Mutating an antibody against phenol hydroxylase P2 protein

The target is phenol hydroxylase P2 protein from Bacillales: MAVVGERSRYVGVDLTNGHVTDAVIESVEQDNPSAKITRFPGYAKVEAIEKLVINRETVEEALGEEWDTEDLQLIVTSYYGFIREWDDDQIIIQWDNV

The starting antibody Fv, with heavy (HC) and light (LC) chains each numbered sequentially, is: VH: QVQLQESGPGLVKPSQTLSLTCSFSGFPLISAVQVVGWIRQPSGKGLEWLAHINGVDEKEYNPSLKSRLTISKDTSKNQVSLKITSVTAADTAVYFCARIQLLKRFFDSWGQGTLVTVSS VL: DIQMTQSTSSLSASVGDRVTITCRASQSIDGQLNWYQQKPGKAVKLLIYWEDRLESGVPSRFSGSGSGTDYTLTISSLQQEDFATYFCQQGYSSPWTFGQGTKLEIK

A model of the two together, with the target as the first chain:
């Protein structure tokens, strides 16, 4: 039954294109060693193996201004995995079965 | 302050249509991430999700009840409405509306509920 | 659909008691389990989300734990205002479903 990639399962978010998405991508690439970014017309797929961390501080650094982590909701179109943290400082998506 | 309040008929006869209104304040219902839904609780039983609607008019229904449910909104009045057709005694319940954090997968603010009794 | 079972429909306890309320899912839900408090005539309150995260403003005497199919809500030292009905809810798959509730009553 094992699904292909169960032991190296990606988690991630699909984000609508825009300035904030570009900053989130830069943050994710800095803070997630396994980051994989795939761009499509209209959105970007932002993935990491098992755990994806989006840190407010590095998003703000890339954006050049203050950013509220709750505003990620405005650009997310879908996600894979489970949200384990969503506070003022970070958002973490991961699979529990890691 | 987020607040939601349900209103309904109190008593409905079998086979009629039950109409419910949720009036809310403290948040907008204009985008895809803003979601209001309906949950019911029959006496002495658990809660049952019925339907939800977002600010861009995307709707989801509990599959077991979908053929009898219609959810709608009136953005200008900050209201969400639910209709249930062809009611029976099984539809007797307290009906709640709630704000839904769809991405976070929980109901973060609820109304106080309104009792609807289906009786001859 | 995922069935949520709270095997105890009613508990009696005294102020100061440690209370544990259980919830079981019909399949693994990977910690996508939330707890709510319901008092008559009042809005339902979210207490715990994602198994063990405390909602803002909820007293620290409330805690959650569990994994897979088995989850618990614990009140470490029961207060007068904690007498209520408690529901679990899974957010793992649509339709999201609730337990039948556990009513906590004064002994």
């Amino acid at each position: 039954m094992a699904v292909v990639g169960e032991r190296s399962r990606y988690v991630g978010v699909d984000l609508t294109n825009g300035h904030v998405t570009d900053a989130v991508i830069e943050s994710v690439e800095q803070d997630n060693p396994s980051a994989k970014i795939t761009r499509f017309p209209g959105y970007a797929k932002v993935e990491a193996i098992e755990k994806l961390v989006i840190n407010r501080e590095t998003v703000e650094e890339a954006l050049g201004e203050e950013w509220d982590t709750e505003d990620l909701q405005l650009i997310v179109t879908s996600y894979y995995g489970f949200i384990r943290e969503w506070d003022d400082d970070q958002i973490i998506i991961q699979w529990d079965n890691v | 302050q987020v607040q939601l309040q349900e209103s309904g008929p109190g008593l409905v006869k079998p086979s009629q249509t039950l109409s419910l209104t949720c009036s809310f304040s403290g948040f907008p219902l204009i985008s895809a991430v803003q979601v209001v839904g309906w949950i019911r609780q029959p006496s002495g039983k658990g809660l049952e999700w019925l339907a939800h609607i977002n600010g861009v008019d995307e709707k989801e229904y509990n599959p077991s009840l979908k053929s009898r449910l219609t959810i709608s909104k009136d953005t200008s009045k900050n209201q969400v409405s639910l209709k249930i057709t062809s009611v029976t005694a099984a539809d007797t319940a307290v009906y709640f509306c709630a704000r839904i954090q769809l991405l976070k997968r929980f109901f973060d603010s609820w109304g106080q509920g309104t009792l609807v009794t289906v009786s001859s | 659909d995922i069935q949520m079972t709270q095997s105890t429909s009613s508990l009696s306890a005294s102020v100061g008691d440690r209370v544990t309320i259980t919830c079981r899912a019909s399949q693994s839900i990977d910690g996508q389990l939330n707890w709510y408090q319901q008092k008559p005539g009042k809005a339902v309150k979210l207490l715990i989300y994602w198994e063990d995260r405390l909602e803002s403003g909820v007293p620290s005497r409330f805690s959650g734990s569990g994994s897979g199919t088995d989850y618990t809500l614990t009140i470490s030292s029961l207060q007068q205002e904690d007498f209520a009905t408690y529901f679990c809810q899974q957010g793992y798959s649509s339709p999201w479903t609730f337990g039948q509730g556990t009513k906590l009553e004064i002994k």

Every structure and every verdict on binding here comes from computation, not measurement.

In which direction do methionine in place of HC Ser31 and asparagine in place of HC Gln101 push binding?

Result: Downward, by prediction. In the starting design, HC Ser31 has no stable contact and HC Gln101 only grazes target Gln73. The mutant cannot be placed reliably on the target, so its contacts offer no explanation. The starting design remains the parent sequence, on which the next mutant is built.

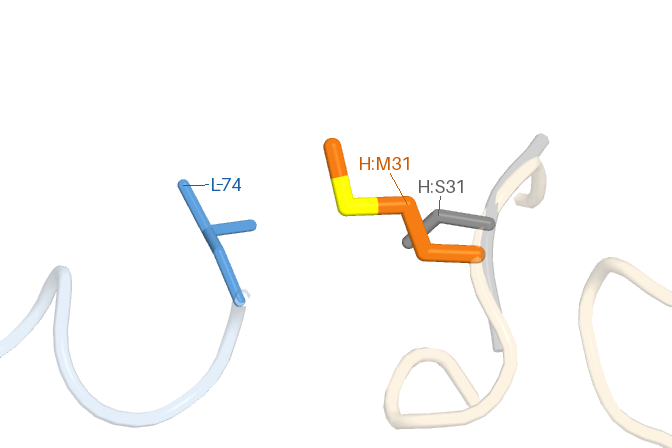
Methionine (orange) in place of HC Ser31 (gray) near target Leu74 (blue), with the mutant overlaid on the parent's pose. Dashes in these pictures mark polar contacts in a single prediction; some don't hold up in repeat predictions, and the text doesn't count them.

Is a mutant with methionine in place of HC Ser31 and alanine in place of HC Val35 worse at binding than the parent sequence?

Result: No, it is predicted to be better, and both mutations are kept. HC Met31 lies against target Gln73 and Leu74, a helical patch that a long, flexible, nonpolar side chain can plausibly cover better than serine. HC position 35 has no lasting contact before or after, though it could act indirectly. Nearby contacts also shift: the backbone hydrogen bond to target Tyr79 passes from HC Leu103 to HC Leu102, HC Arg105 loses its bond to that tyrosine, and HC Leu103 trades target Gln73 for Ile83.

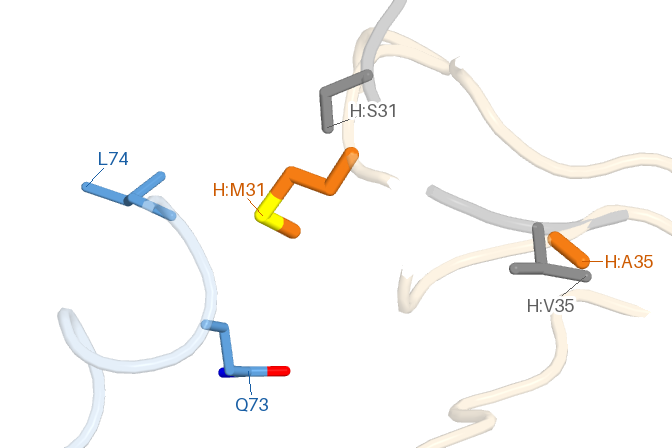
Methionine in place of HC Ser31 and alanine in place of HC Val35, with target Gln73 and Leu74 and the earlier binder overlaid on the new pose.

How does a mutant with aspartate in place of HC Glu58 and tyrosine in place of LC Asp30 compare with the parent sequence in affinity?

Result: Its predicted affinity falls far short. LC Asp30 makes a salt bridge and a backbone hydrogen bond with target Arg84 and bonds to the backbone of target Asn97. Tyrosine gives these up and simply rests against target Asp96. That probably matters more than losing the glancing touch of HC Glu58 on target Ala2 and Val3.

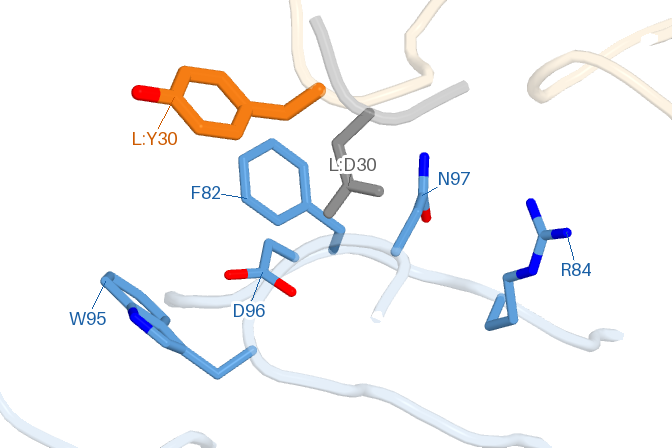
Tyrosine in place of LC Asp30, near target Arg84, Asp96 and Asn97.

With methionine in place of HC Arg105 and tyrosine in place of LC Arg53, does binding go down?

Result: Yes, predicted binding drops sharply. In the parent sequence, HC Arg105 bonds to the backbone of target Gly81 and leans on Phe82, while LC Arg53 bonds to the backbone of target Arg84 and forms a salt bridge with Glu85. No trustworthy complex emerges for the mutant. Removing two charged hydrogen-bond donors is a likely cause, but their shares cannot be separated.

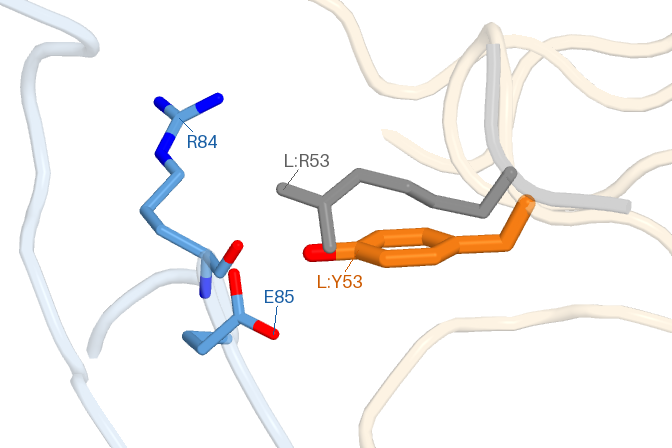
Tyrosine in place of LC Arg53, overlaid on the parent's pose beside target Arg84 and Glu85.

Which way does binding move with tyrosine in place of HC Val56 and asparagine in place of HC Gln101?

Result: Upward in the prediction, and this becomes the parent sequence. The large ring of HC Tyr56 reaches target Thr77, where valine had no firm contact. HC Asn101 hydrogen-bonds to target Gln73, which the longer glutamine only brushed. Either could help. HC Met31 and Asn101 were also paired in the first mutant, which fared worse, so their value seems to depend on the surrounding residues.

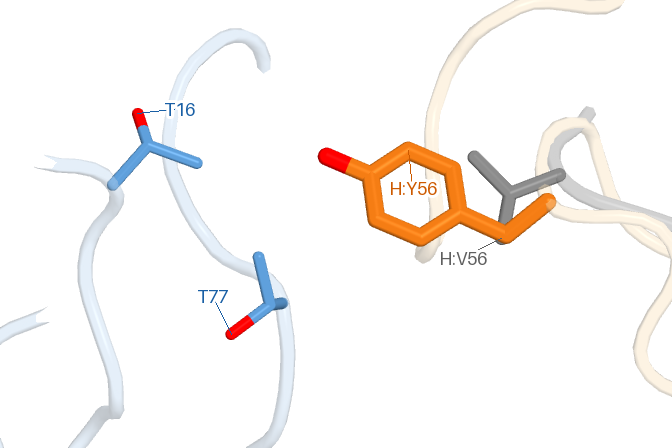
Tyrosine in place of HC Val56, with target Thr16 and Thr77.

Is a mutant with serine in place of LC Asp30 and histidine in place of LC Tyr92 a weaker binder than the parent sequence?

Result: Yes, it is modelled as weaker. LC Ser30 keeps the backbone hydrogen bond to target Arg84 and bonds to the backbone of Asp96, but loses the salt bridge and the contacts with target Asn97. LC His92 still meets target Phe82. The lost charge pair may outweigh any relief from removing an acid beside target Asp96.

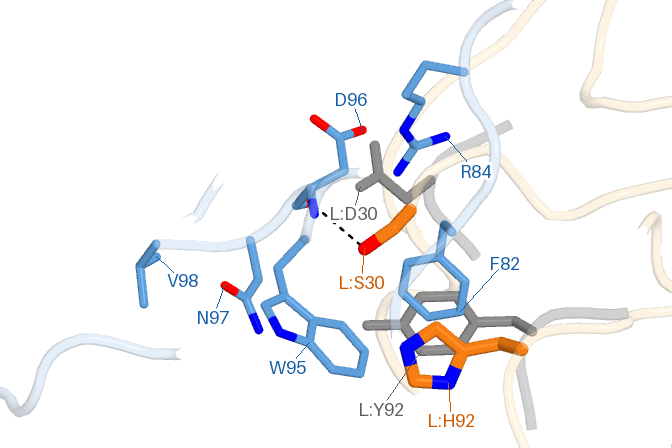
Serine in place of LC Asp30 and histidine in place of LC Tyr92, near target Phe82, Arg84, Asp96 and Asn97.

With serine in place of HC Met31 and tyrosine in place of LC Asp30, how does affinity compare with that of the parent sequence?

Result: It is computed to be far lower. The mutant has no dependable bound arrangement to inspect. It removes both the methionine that covers target Gln73 and Leu74 and the acid that pairs with target Arg84, so two separate anchors probably suffer at once.

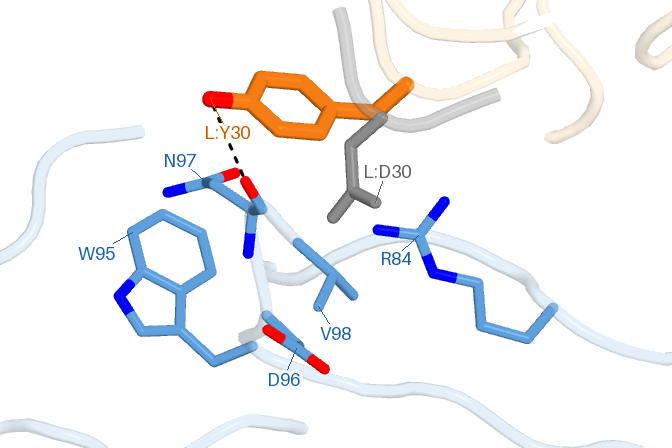
Tyrosine in place of LC Asp30, with target Arg84 and Trp95 through Val98.

Does binding fall with serine in place of HC Met31 and lysine in place of LC Arg53?

Result: Yes, it is expected to fall. HC Ser31 hardly reaches target Gln73 and loses Leu74. LC Lys53 stays positive, yet only skims target Arg84 and Glu85, with neither the hydrogen bond nor the salt bridge. Arginine's longer reach and forked tip appear to supply something that charge alone does not, although the serine may account for some of the decline.

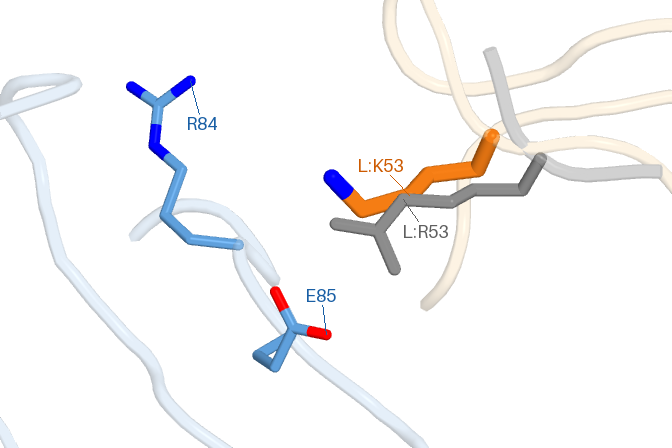
Lysine in place of LC Arg53, with target Arg84 and Glu85.

In which direction do leucine in place of LC Asp30 and phenylalanine in place of LC Tyr92 take binding?

Result: Steeply downward, by prediction. LC Phe92 preserves the ring contact with target Phe82. LC Leu30 sits against target Asp96, but its nonpolar side chain cannot reproduce the polar links to target Arg84 and Asn97, which makes it the likelier cause.

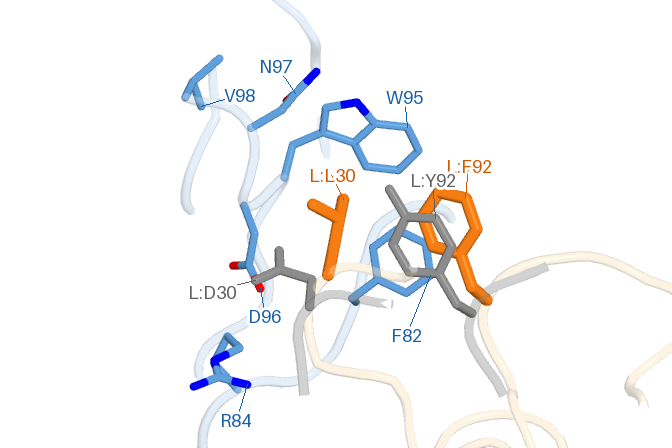
Leucine in place of LC Asp30 and phenylalanine in place of LC Tyr92, near target Phe82, Arg84, Asp96 and Asn97.

Does a mutant with valine in place of HC Leu102 and glycine in place of LC Arg53 bind worse than the parent sequence?

Result: Yes, far worse in the prediction, and its position on the target is uncertain. Glycine has no side chain to replace the bonds from LC Arg53 to target Arg84 and Glu85. HC Leu102 holds target Tyr79 through a backbone hydrogen bond, which valine could make in principle, though branching so near the backbone might disturb the loop.

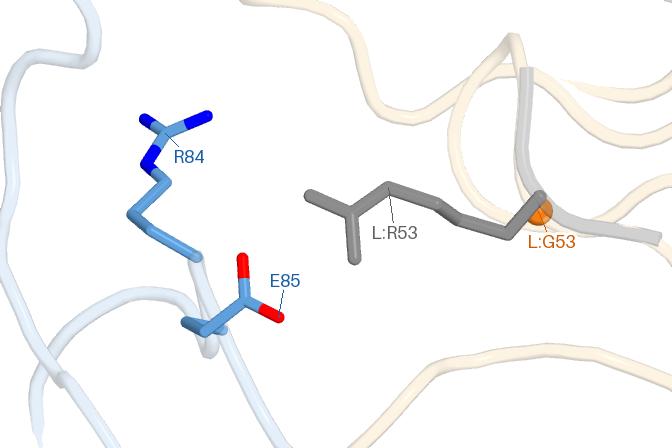
Glycine in place of LC Arg53, overlaid on the parent's pose beside target Arg84 and Glu85.

How does a mutant with tyrosine in place of both HC Lys104 and LC Trp50 stand against the parent sequence?

Result: It trails far behind in predicted affinity, with no convincing bound structure. In the parent sequence, HC Lys104 forms a salt bridge with target Glu70 and lies along Trp86, while LC Trp50 covers target Ile83 and Trp86. Tyrosine offers neither lysine's charge nor tryptophan's breadth, so either mutation could loosen this patch.

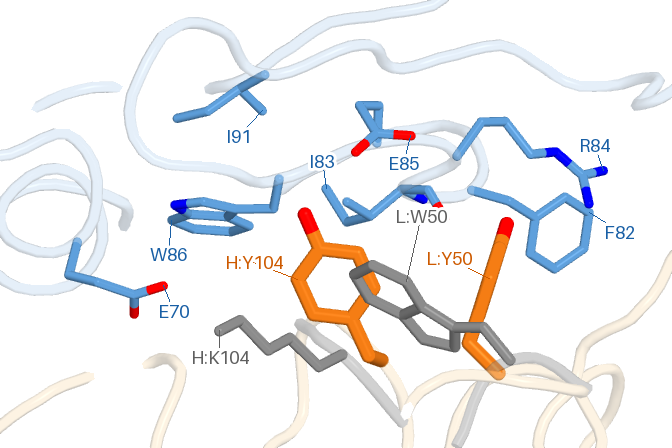
Tyrosines in place of HC Lys104 and LC Trp50, overlaid on the parent's pose near target Glu70, Ile83 and Trp86.

With tyrosine in place of HC Leu102 and arginine in place of LC Tyr92, does binding decline?

Result: Yes, computed binding declines greatly. LC Arg92 keeps contact with target Phe82, reaches Val98 and adds a salt bridge to Asp96. However, HC Tyr102 loses the backbone hydrogen bond to target Tyr79, and HC Arg105 loses its bond to target Gly81. The bulky ring may unsettle this HC loop, and a new salt bridge is no guarantee of a net gain.

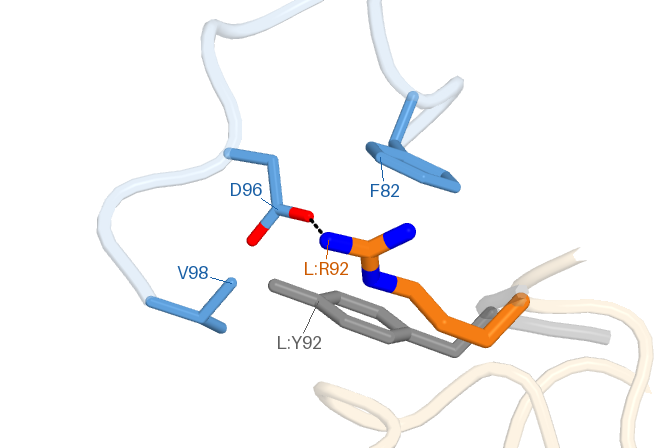
Arginine in place of LC Tyr92, with target Phe82, Asp96 and Val98.

Which way do serine in place of HC Met31 and glutamine in place of LC Glu55 shift binding?

Result: Downward, as modelled. Neither residue at LC position 55 holds a contact with the target. Serine again reduces the HC packing against target Gln73 and Leu74 to a faint touch on Gln73, which is the more direct explanation, though an indirect effect of the lost LC charge remains possible.

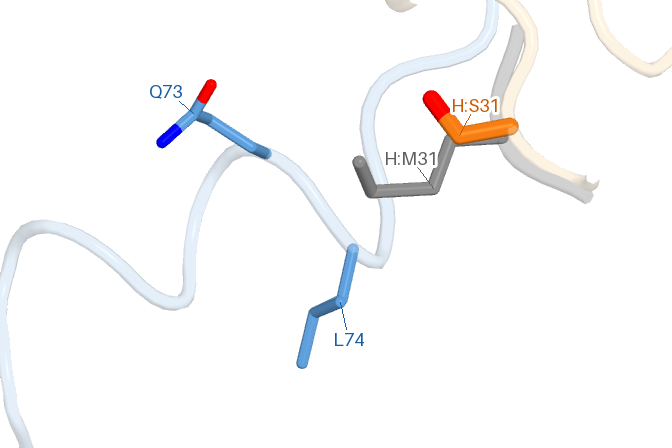
Serine in place of HC Met31, with target Gln73 and Leu74.

Is a mutant with glutamate in place of HC Asp108 and aspartate in place of LC Ser94 worse at binding than the parent sequence?

Result: No, it is predicted to bind better, and both mutations are carried forward. Neither position engages the target consistently before or after, and HC Arg105 even loses its packing against target Tyr79 and its bond to Gly81. The contacts do not explain this gain.

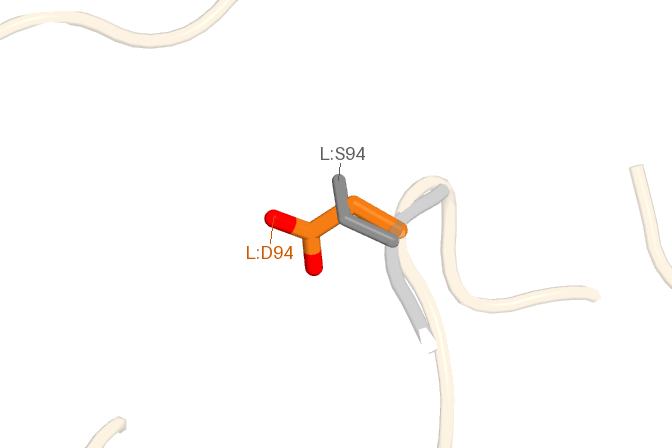
Aspartate in place of LC Ser94, with no target residue near enough to draw.

How does affinity with threonine in place of LC Arg53 and asparagine in place of LC Tyr92 compare with that of the parent sequence?

Result: It falls far short in the prediction. LC Thr53 loses hold of target Arg84 and Glu85, and LC Asn92 scarcely meets target Phe82. Both side chains seem too short to do the work of those they replace.

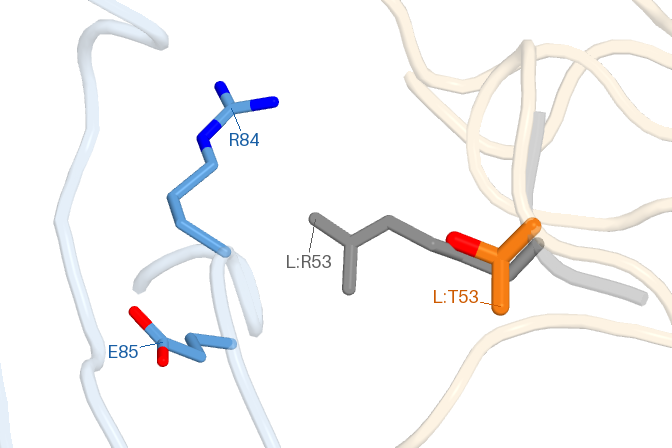
Threonine in place of LC Arg53, with target Arg84 and Glu85.

Does binding go down with isoleucine in place of HC Met31 and glycine in place of HC Leu103?

Result: Yes, predicted binding goes down a long way, and the mutant cannot be positioned with any certainty. HC Leu103 nestles among target Tyr79, Ile83 and Trp86, so glycine would probably leave a hydrophobic gap and a floppier loop. Branched isoleucine may also fit target Gln73 and Leu74 less well than methionine does.

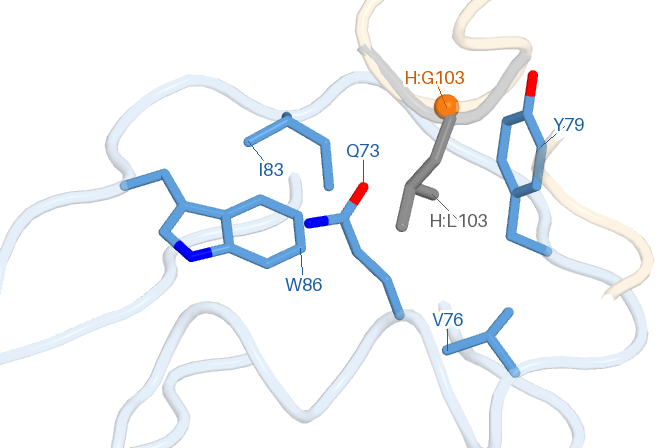
Glycine in place of HC Leu103, overlaid on the parent's pose near target Tyr79, Ile83 and Trp86.

The best design overall carries HC Met31, Ala35, Tyr56, Asn101 and Glu108, together with LC Asp94. Its interface is modelled with confidence, and it is predicted to bind far better than the starting design. Its sequence is: VH: QVQLQESGPGLVKPSQTLSLTCSFSGFPLIMAVQAVGWIRQPSGKGLEWLAHINGYDEKEYNPSLKSRLTISKDTSKNQVSLKITSVTAADTAVYFCARINLLKRFFESWGQGTLVTVSS VL: DIQMTQSTSSLSASVGDRVTITCRASQSIDGQLNWYQQKPGKAVKLLIYWEDRLESGVPSRFSGSGSGTDYTLTISSLQQEDFATYFCQQGYSDPWTFGQGTKLEIK

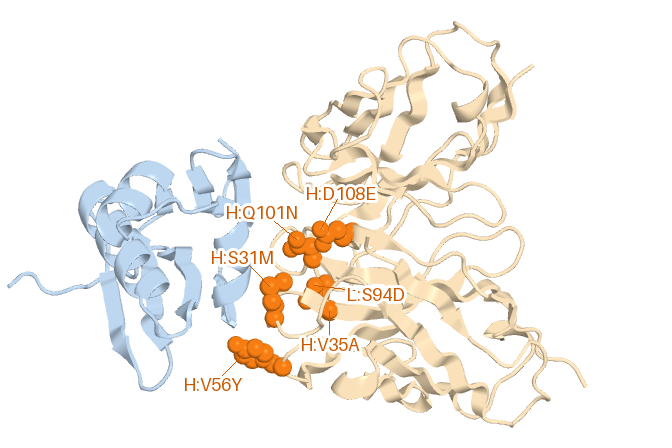
The final complex, with the target pale blue, the binder pale orange and the side chains that differ from the start as orange spheres.

Around the target's helix and nearby strand, the predictions favor a long nonpolar side chain, HC Met31, over target Gln73 and Leu74, a short amide, HC Asn101, bonding to target Gln73, and a ring, HC Tyr56, on target Thr77. The small HC Ala32 and Val33 fill in alongside. In the third HC binding loop, they favor HC Leu102 with its backbone bond to target Tyr79, hydrophobic HC Leu103 among target Tyr79, Ile83 and Trp86, positive HC Lys104 opposite target Glu70, and HC Arg105 bonding to target Tyr79 and resting on Phe82.

On the LC side, they favor aspartate at position 30 for target Arg84 and Asn97, arginine at 53 for target Glu85 and the Arg84 backbone, and broad aromatic surfaces: LC Trp50 over target Ile83 and Trp86, and LC Tyr92 joining LC Gln32 on target Phe82.

Because the mutations came in pairs, each of these preferences is an inference. Taken together, the predictions argue against neutralizing the salt-bridge partners, assuming lysine can stand in for LC Arg53, shrinking the side chains that pack against the target, and disturbing the HC loop that runs along target Tyr79.